Interviewer: The target is a centromere-binding protein ParB C-terminal domain-containing protein, with this sequence: MSNHISRRDDVNPRDGEREHGDVTFADPTNKKYPIDSEEHVRAAWSYINKQANADKYDADEVETIKGRIKRAANKYDIEISDDH

The starting antibody Fv is: VH: QVQLVQSGAEVKKPGASVKVSCKASGYPFTVGSINWVRQAPGQGLEWMGEIILLSGKTYYDEKFQGRVTMTRDTSISTAYMELSRLRSDDTAVYYCARYVKADGILKLYWGQGTTVTVSS VL: DIQMTQSPSFLSASVGDRVTITCRASQSVLIFLAWYQQKPEKAPKRLIYKASNLDSGVPSRFSGSGSGTEFTLTISSLQPEDFATYYCQQLFEDPSTFGQGTKLEIK

Folding the sequences together gives this model.
């Protein structure tokens, strides 16, 4: 079971596929925040913790994205900090 | 530098098939996508479909879905478009166009075009 | 399918003129519209993406605006190399349709 993230007006999801391929995203609705590698998990965590990026989502959606990134981090055995 | 080089011109009879190739270079092949766009003589541009290069996933205009197949061979960095059951109104220049992330934006590069002539 | 209708279909103008070409979508495509220039016997070249972003290497005399169903491409001071056919394309949904084109010719 996963929480729904609404379609953003400023994003074409096909661009996410063009840029990253058909990979797992923390925001699969919009094809944003790929989490298919350690490098991408680290980048995704950095990006969602920037206020300008987080402001594109409702607070519940931000928590959903962060949760998915944290679960992917555990899967890859990498540490990420909430102090971001 | 990103390049797309397409196969040469084709002359076909109605009912035949044509397979146009699009060889990519200058950027890792599995990143991005390739679109196929055609243009009949004196006419505008017509989108045919798109293939996502990493996955091979395809999207087609429904009017071609029974006759068009888009594939790629990652080992030789080449995409293909095959159009079957050719008709005279399939006479066109066929372009491949590649999306690739470069310089922070999703850039678009075009092949030189392949003329396909379908005549009795 | 989303229909893209350009106007005018044909335009005659002089070097130095300001030129405006419009593109109307049959339903909203949000900002997911691109503009292309095509010269005879050449592949198209993208000028504008996401309605208003200038592609790299494109002269600043080109600009795009609009959202939803109405879009414009503007050339602020026409140059000899700008005589070409211009197309819009919506990238909101498949099939990713083009407008019918606007041929811009020297007066």
């Amino acid at each position: 079971m996963s929480n729904h993230i609404s379609r953003r007006d400023d994003v074409n999801p096909r661009d996410g596929e063009r840029e990253h391929g058909d990979v797992t995203f923390a925001d699969p609705t919009n094809k944003k925040y790929p989490i298919d590698s350690e490098e991408h998990v680290r980048a995704a965590w950095s990006y969602i913790n920037k206020q300008a990026n987080a402001d594109k989502y409702d607070a519940d959606e931000v928590e959903t994205i962060k949760g998915r990134i944290k679960r992917a981090a555990n899967k890859y055995d990498i540490e990420i900090s909430d102090d971001h | 530098q990103v390049q797309l080089v397409q196969s040469g011109a084709e002359v076909k009879k109605p009912g035949a098939s044509v397979k146009v190739s699009c060889k990519a270079s200058g950027y890792p092949f599995t990143v991005g996508s390739i679109n196929w766009v055609r243009q009949a003589p004196g006419q505008g541009l017509e989108w045919m479909g798109e293939i996502i290069l990493l996955s091979g996933k395809t999207y087609y205009d429904e009017k071609f879905q029974g006759r068009v197949t888009m594939t790629r061979d990652t080992s030789i960095s080449t995409a293909y478009m095959e159009l079957s059951r050719l008709r005279s109104d399939d006479t066109a220049v066929y372009y491949c166009a590649r999306y690739v992330k470069a310089d922070g934006i999703l850039k678009l590069y075009w092949g030189q075009g392949t003329t396909v002539t379908v005549s009795s | 399918d989303i229909q893209m209708t350009q106007s005018p279909s044909f335009l005659s103008a002089s070097v130095g003129d300001r030129v405006t070409i419009t593109c109307r979508a049959s339903q909203s495509v949000l900002i997911f519209l691109a503009w292309y220039q095509q010269k005879p016997e050449k592949a198209p070249k993208r000028l504008i993406y996401k309605a208003s972003n200038l592609d790299s290497g494109v002269p600043s005399r080109f600009s795009g605006s609009g959202s939803g169903t109405e879009f414009t491409l503007t050339i602020s001071s026409l140059q000899p190399e700008d005589f070409a056919t211009y197309y819009c394309q919506q990238l909101f949904e498949d099939p990713s349709t083009f407008g019918q084109g606007t041929k811009l010719e020297i007066k």

Designer: Every structure and binding change here is a computed prediction, and none is measured.

Interviewer: Numbering each chain sequentially, with H: for heavy, L: for light and no prefix for the target, is G to W at position H:32 a good or bad idea for binding?

Designer: A good idea; predicted affinity rises. H:G32, in CDR-H1, offers only a backbone-to-backbone hydrogen bond with R18. Tryptophan instead lies against D15, R18 and E19, and covering this helical surface probably outweighs the packing lost by H:E50 on R14 and H:Y99 on R18. H:L54 also shifts from G21 to H20. This mutant becomes the current lead.

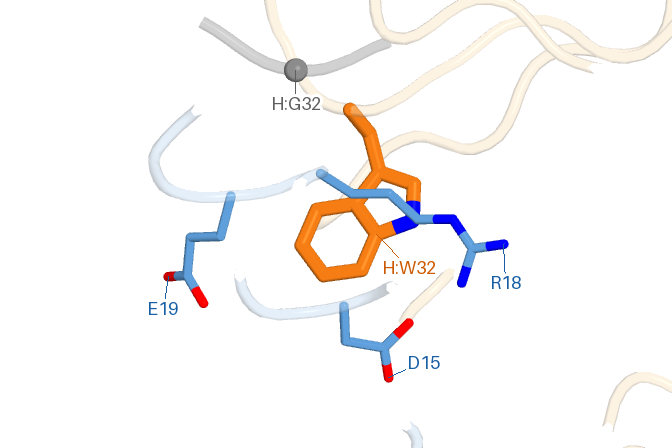
G to W at position H:32 beside D15, R18 and E19, with the old side chain gray, the new one orange and target residues blue. Dashes in these pictures mark polar contacts in a single prediction; the text counts only contacts that most of the models share.

Interviewer: Is the mutant with Y to N at position H:59 and F to Y at position L:92 a stronger binder than the current lead?

Designer: No, it is predicted to be far weaker. H:Y59 rests against R14 and hydrogen-bonds to E17, whereas the shorter asparagine only grazes R14. Either ring at L:92 contacts R7, so I suspect the heavy-chain mutation, though the two are not separated.

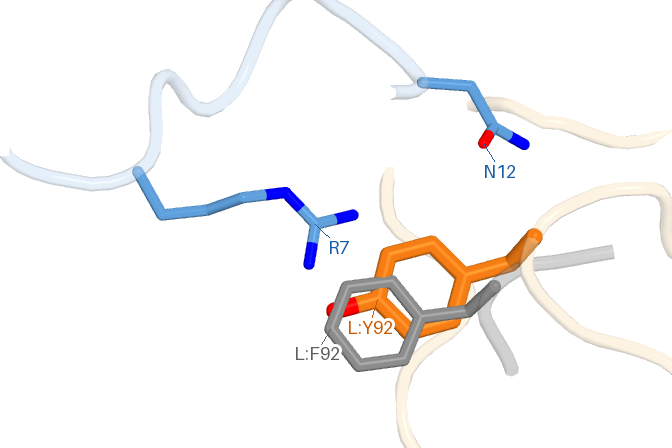
F to Y at position L:92, with target R7 and N12.

Interviewer: Which better describes L to I at position L:91 with D to S at position L:94, stronger or weaker?

Designer: Weaker, by prediction. The backbone hydrogen bond from L:91 to N12 survives, but the salt bridge between L:D94 and R14 becomes a hydrogen bond from neutral serine. Losing a negative charge beside that arginine is the likelier cost.

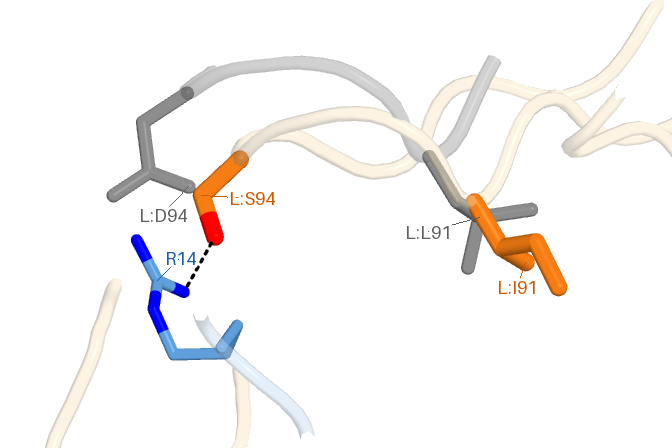
L to I at position L:91 and D to S at position L:94, with target R14.

Interviewer: Can the mutant with W to R at position H:32 out-bind the current lead?

Designer: No, it is expected to fall far short. Arginine might seem suited to the acidic D15 and E19, but tryptophan also covers R18, which could repel it. That remains a guess, because no reliable bound arrangement emerges.

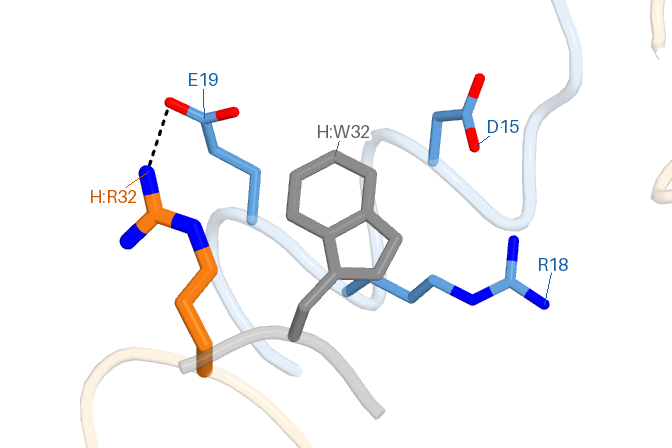
W to R at position H:32, with target D15, R18 and E19.

Interviewer: W to G at position H:32, plus L to Q at position H:54: good idea or bad?

Designer: Good; computed affinity rises, making this the current lead. Where H:L54 touches H20, glutamine sits against G21 and hydrogen-bonds to the backbone of D22, which leucine's side chain cannot do. Glycine gives up the tryptophan's packing but recovers its backbone bond with R18, while H:E50, H:Y99 and H:L106 settle against R14, R18 and D15, respectively. Only H:Q54 now differs from the start, so it accounts for the gain over that design.

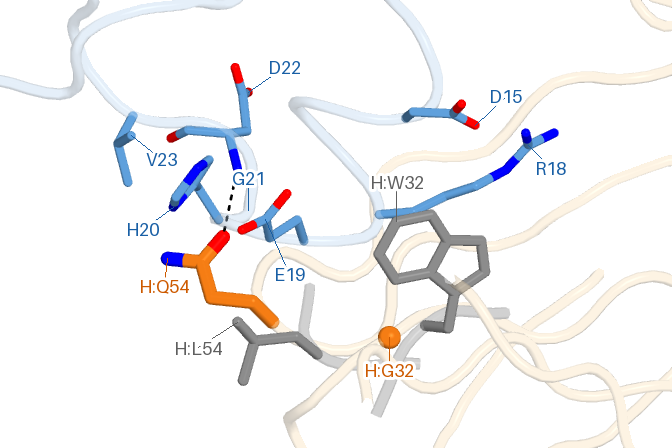
W to G at position H:32 and L to Q at position H:54, with target D15 and R18 through V23.

Interviewer: Does L to Q at position L:91 make a stronger binder?

Designer: No, the two are modelled as equivalent, so leucine stays. Both residues hydrogen-bond to N12 through their backbone, which may explain why this swap matters little.

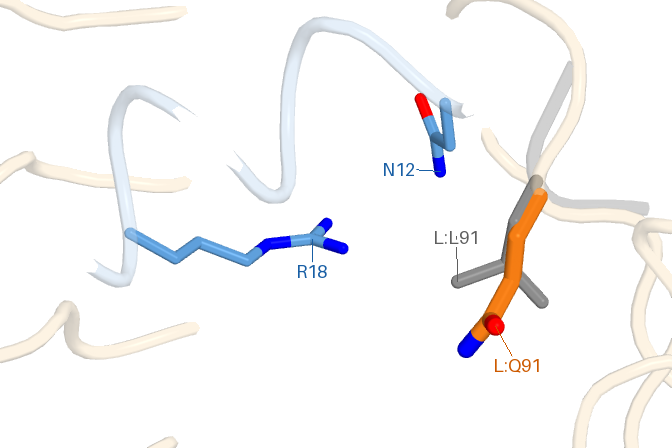
L to Q at position L:91, with target N12 and R18.

Interviewer: Is the mutant with E to D at position H:50 stronger or weaker?

Designer: Far weaker in the prediction. H:E50, in CDR-H2, lies along R14 and forms salt bridges with both R14 and R18. Aspartate keeps the charge but is one carbon shorter, suggesting that reach matters. The mutant yields no trustworthy complex in which to check that.

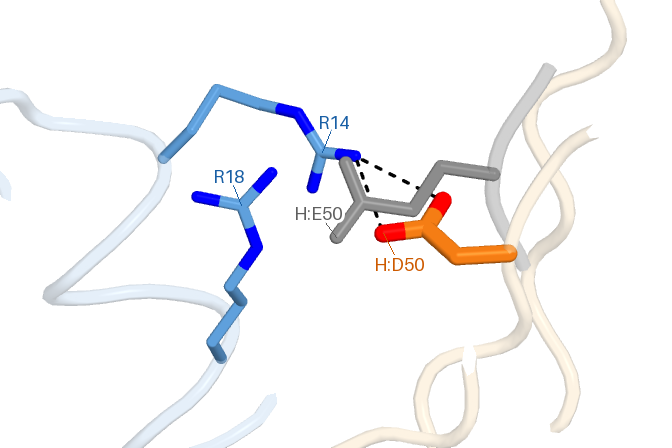
E to D at position H:50, with target R14 and R18.

Interviewer: Can E to Y at position H:50 with F to Q at position L:92 beat the current lead?

Designer: No, predicted binding falls far short, and the antibody's placement is uncertain. L:F92 only brushes R7 in the current lead, so the larger loss is probably at H:50, where a bulky, neutral tyrosine cannot replace the salt bridges.

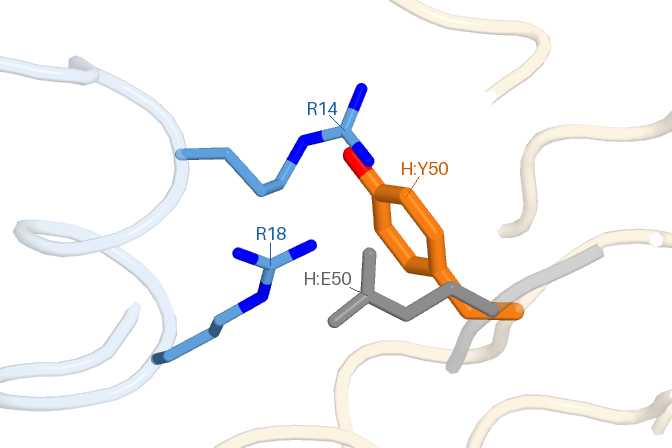
E to Y at position H:50, laid onto the earlier design's pose, with target R14 and R18.

Interviewer: Is it a good idea to pair E to Q at position H:50 with K to N at position H:57?

Designer: A bad idea; computed binding drops sharply, with no dependable structure to inspect. Glutamine has glutamate's length without its charge, and asparagine cannot keep the salt bridge from H:K57 to E17. Either loss could contribute.

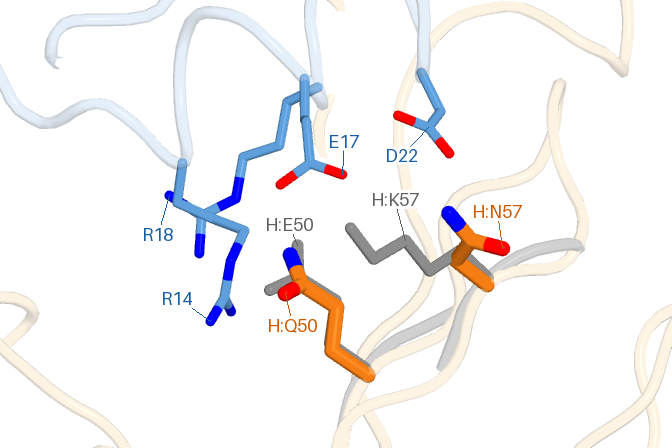
E to Q at position H:50 and K to N at position H:57, laid onto the earlier design's pose, with target R14, E17, R18 and D22.

Interviewer: Is the mutant with K to P at position H:101 and L to N at position L:91 a stronger binder?

Designer: Yes, it is predicted to be stronger, and both mutations enter the current lead. Proline loses lysine's salt bridge with E19 but still nestles against that residue. L:N91 keeps the backbone bond to N12, and H:I52 gains contact with R18. These contacts do not readily explain the gain. Proline may stiffen CDR-H3 in a useful shape, but neither mutation can take sole credit.

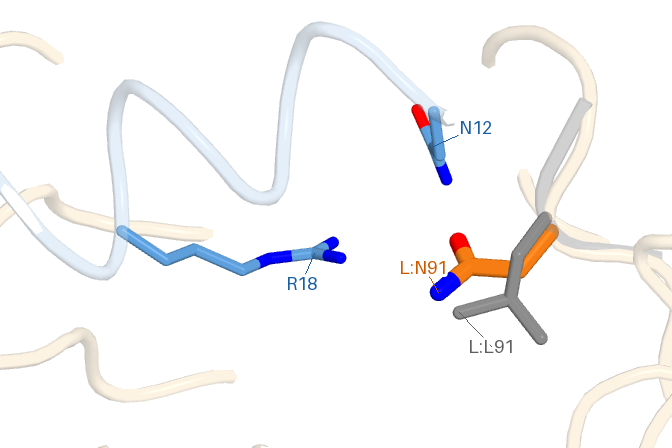
L to N at position L:91, with target N12 and R18.

Interviewer: On this background, does G to W at position H:32 give a stronger binder or a weaker one?

Designer: A far weaker one, as modelled. Tryptophan again covers D15, R18 and E19, and even keeps the backbone bond with R18. However, H:Q54 loses its hold on G21 and D22, and H:E50 its packing against R14. The ring seems to compete with the glutamine's contacts, which could explain why a mutation that helps the starting design hurts here.

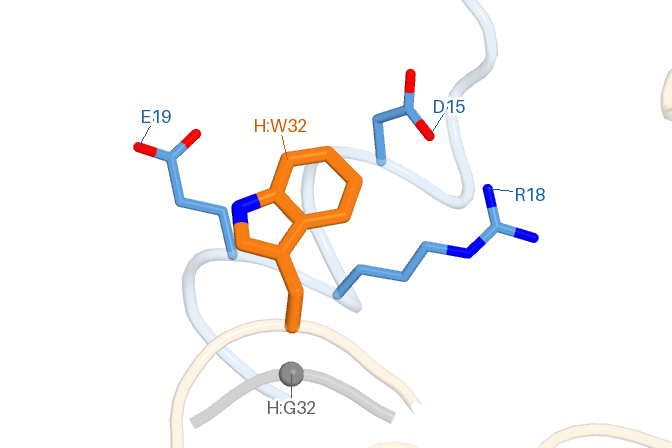
G to W at position H:32, with target D15, R18 and E19.

Interviewer: Can a mutant with Y to D at position H:59 and K to H at position L:50 out-bind the current lead?

Designer: No, it is expected to fall short. L:H50 hydrogen-bonds to D15, where lysine only skims D10 and D15. But H:D59 makes no lasting target contact, giving up tyrosine's packing against R14 and E17 and its hydrogen bond to E17. H:E50 also shifts its packing from R14 to R18. The missing ring is again a plausible cause.

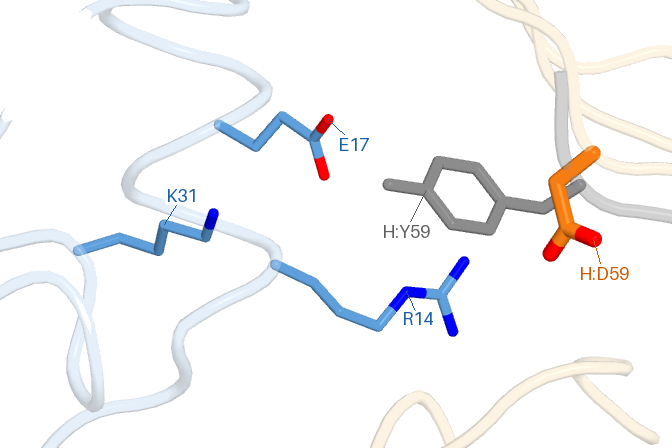
Y to D at position H:59, with target R14, E17 and K31.

Interviewer: F to Y at position L:32 with D to W at position L:94: good or bad for binding?

Designer: Bad; predicted binding drops. L:Y32 loses contact with D10 but adds hydrogen bonds to the backbone of V11 and N12, and L:W94 spreads across R14, E17 and R18. Meanwhile, R14 loses its salt bridges with L:D94 and H:E50, and E17 its bridge with H:K57. The added contacts apparently cannot repay those charge pairs.

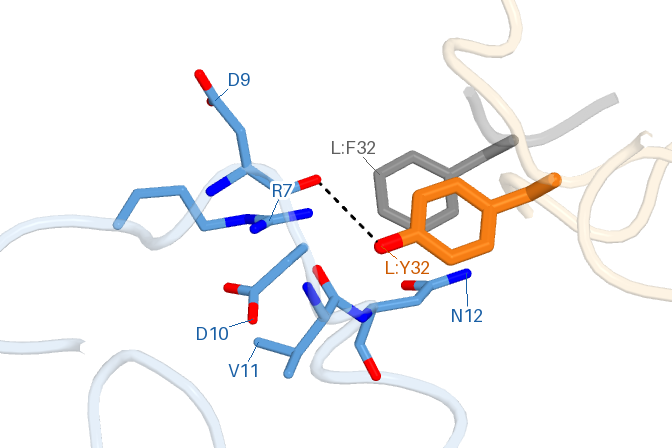
F to Y at position L:32, with target R7 and D9 through N12.

Interviewer: Do S to K at position H:33 and I to P at position H:52 make a stronger binder?

Designer: No, a far weaker one by prediction, with no convincing bound geometry. H:S33 sits at the edge of R18, where lysine would bring a like charge. H:I52 leans on E17 and R18, and proline could remove that packing or distort CDR-H2. Either might be responsible.

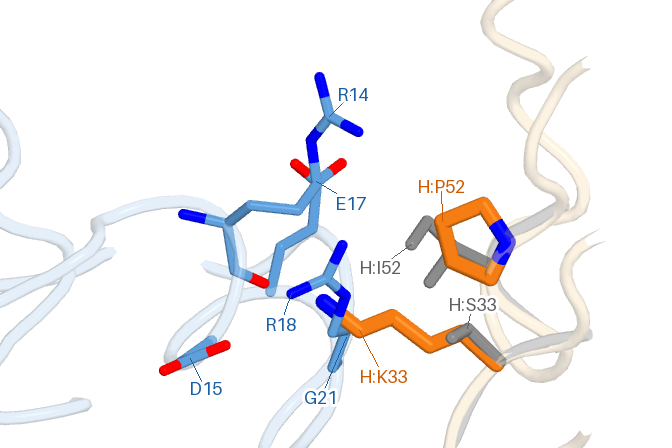
S to K at position H:33 and I to P at position H:52, with target R14, D15, E17, R18 and G21.

Interviewer: Which describes F to H at position L:32, stronger or weaker?

Designer: Neither; computed binding is equivalent, so phenylalanine stays. Histidine still rests against V11 and N12 and trades contact with D10 for a hydrogen bond to the D9 backbone, while L:K50 gains one to the D10 backbone. The exchanges seem to balance.

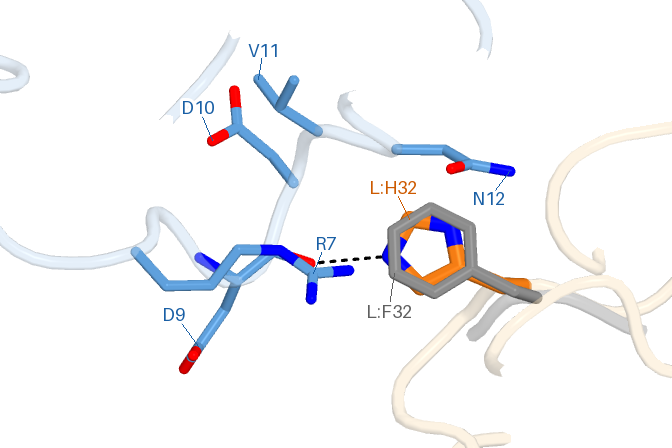
F to H at position L:32, with target R7 and D9 through N12.

Interviewer: Which design comes out best overall?

Designer: The one carrying L to Q at position H:54, K to P at position H:101 and L to N at position L:91. It is predicted to bind far better than the start, with a confidently modelled interface. Its sequence is: VH: QVQLVQSGAEVKKPGASVKVSCKASGYPFTVGSINWVRQAPGQGLEWMGEIILQSGKTYYDEKFQGRVTMTRDTSISTAYMELSRLRSDDTAVYYCARYVPADGILKLYWGQGTTVTVSS VL: DIQMTQSPSFLSASVGDRVTITCRASQSVLIFLAWYQQKPEKAPKRLIYKASNLDSGVPSRFSGSGSGTEFTLTISSLQPEDFATYYCQQNFEDPSTFGQGTKLEIK

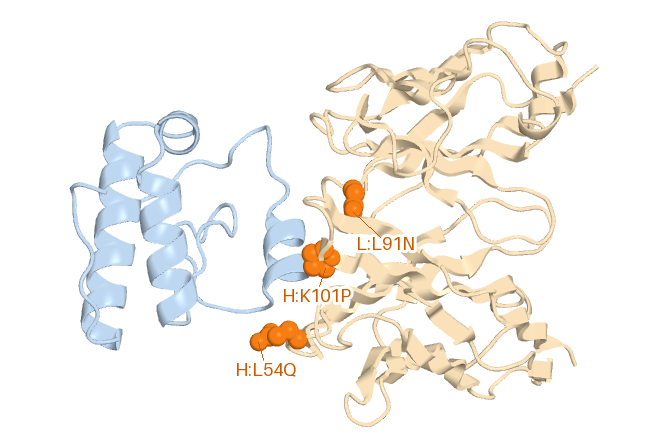
The whole final complex, with the target pale blue, the binder pale orange and side chains that differ from the start as orange spheres.

Interviewer: So what does this target want from a binder?

Designer: The predictions favor acidic partners for its helical arginines: a full-length glutamate at H:50 reaching R14 and R18, and probably aspartate at L:94 for R14. Around them, they favor aromatic H:Y59, hydrophobic H:I52 and positive H:K57 facing E17, though that evidence comes from paired mutations. H:Y99, H:P101 and H:L106 complete the packing on the helix.

On the target's loops, they favor side chains that can pack or bond to backbone: glutamine at H:54 for G21 and D22, and phenylalanine or histidine at L:32 for V11 and N12. L:91 holds N12 through its backbone and accepts several side chains.

They argue against shortening or neutralizing H:E50, swapping H:Y59 for a small polar residue, placing positive charge near R18 at H:32 or perhaps H:33, and trading R14's salt bridges for bulk. The choice at H:32 depends on context: tryptophan is favored in the starting design, but glycine once H:Q54, H:P101 and L:N91 are in place.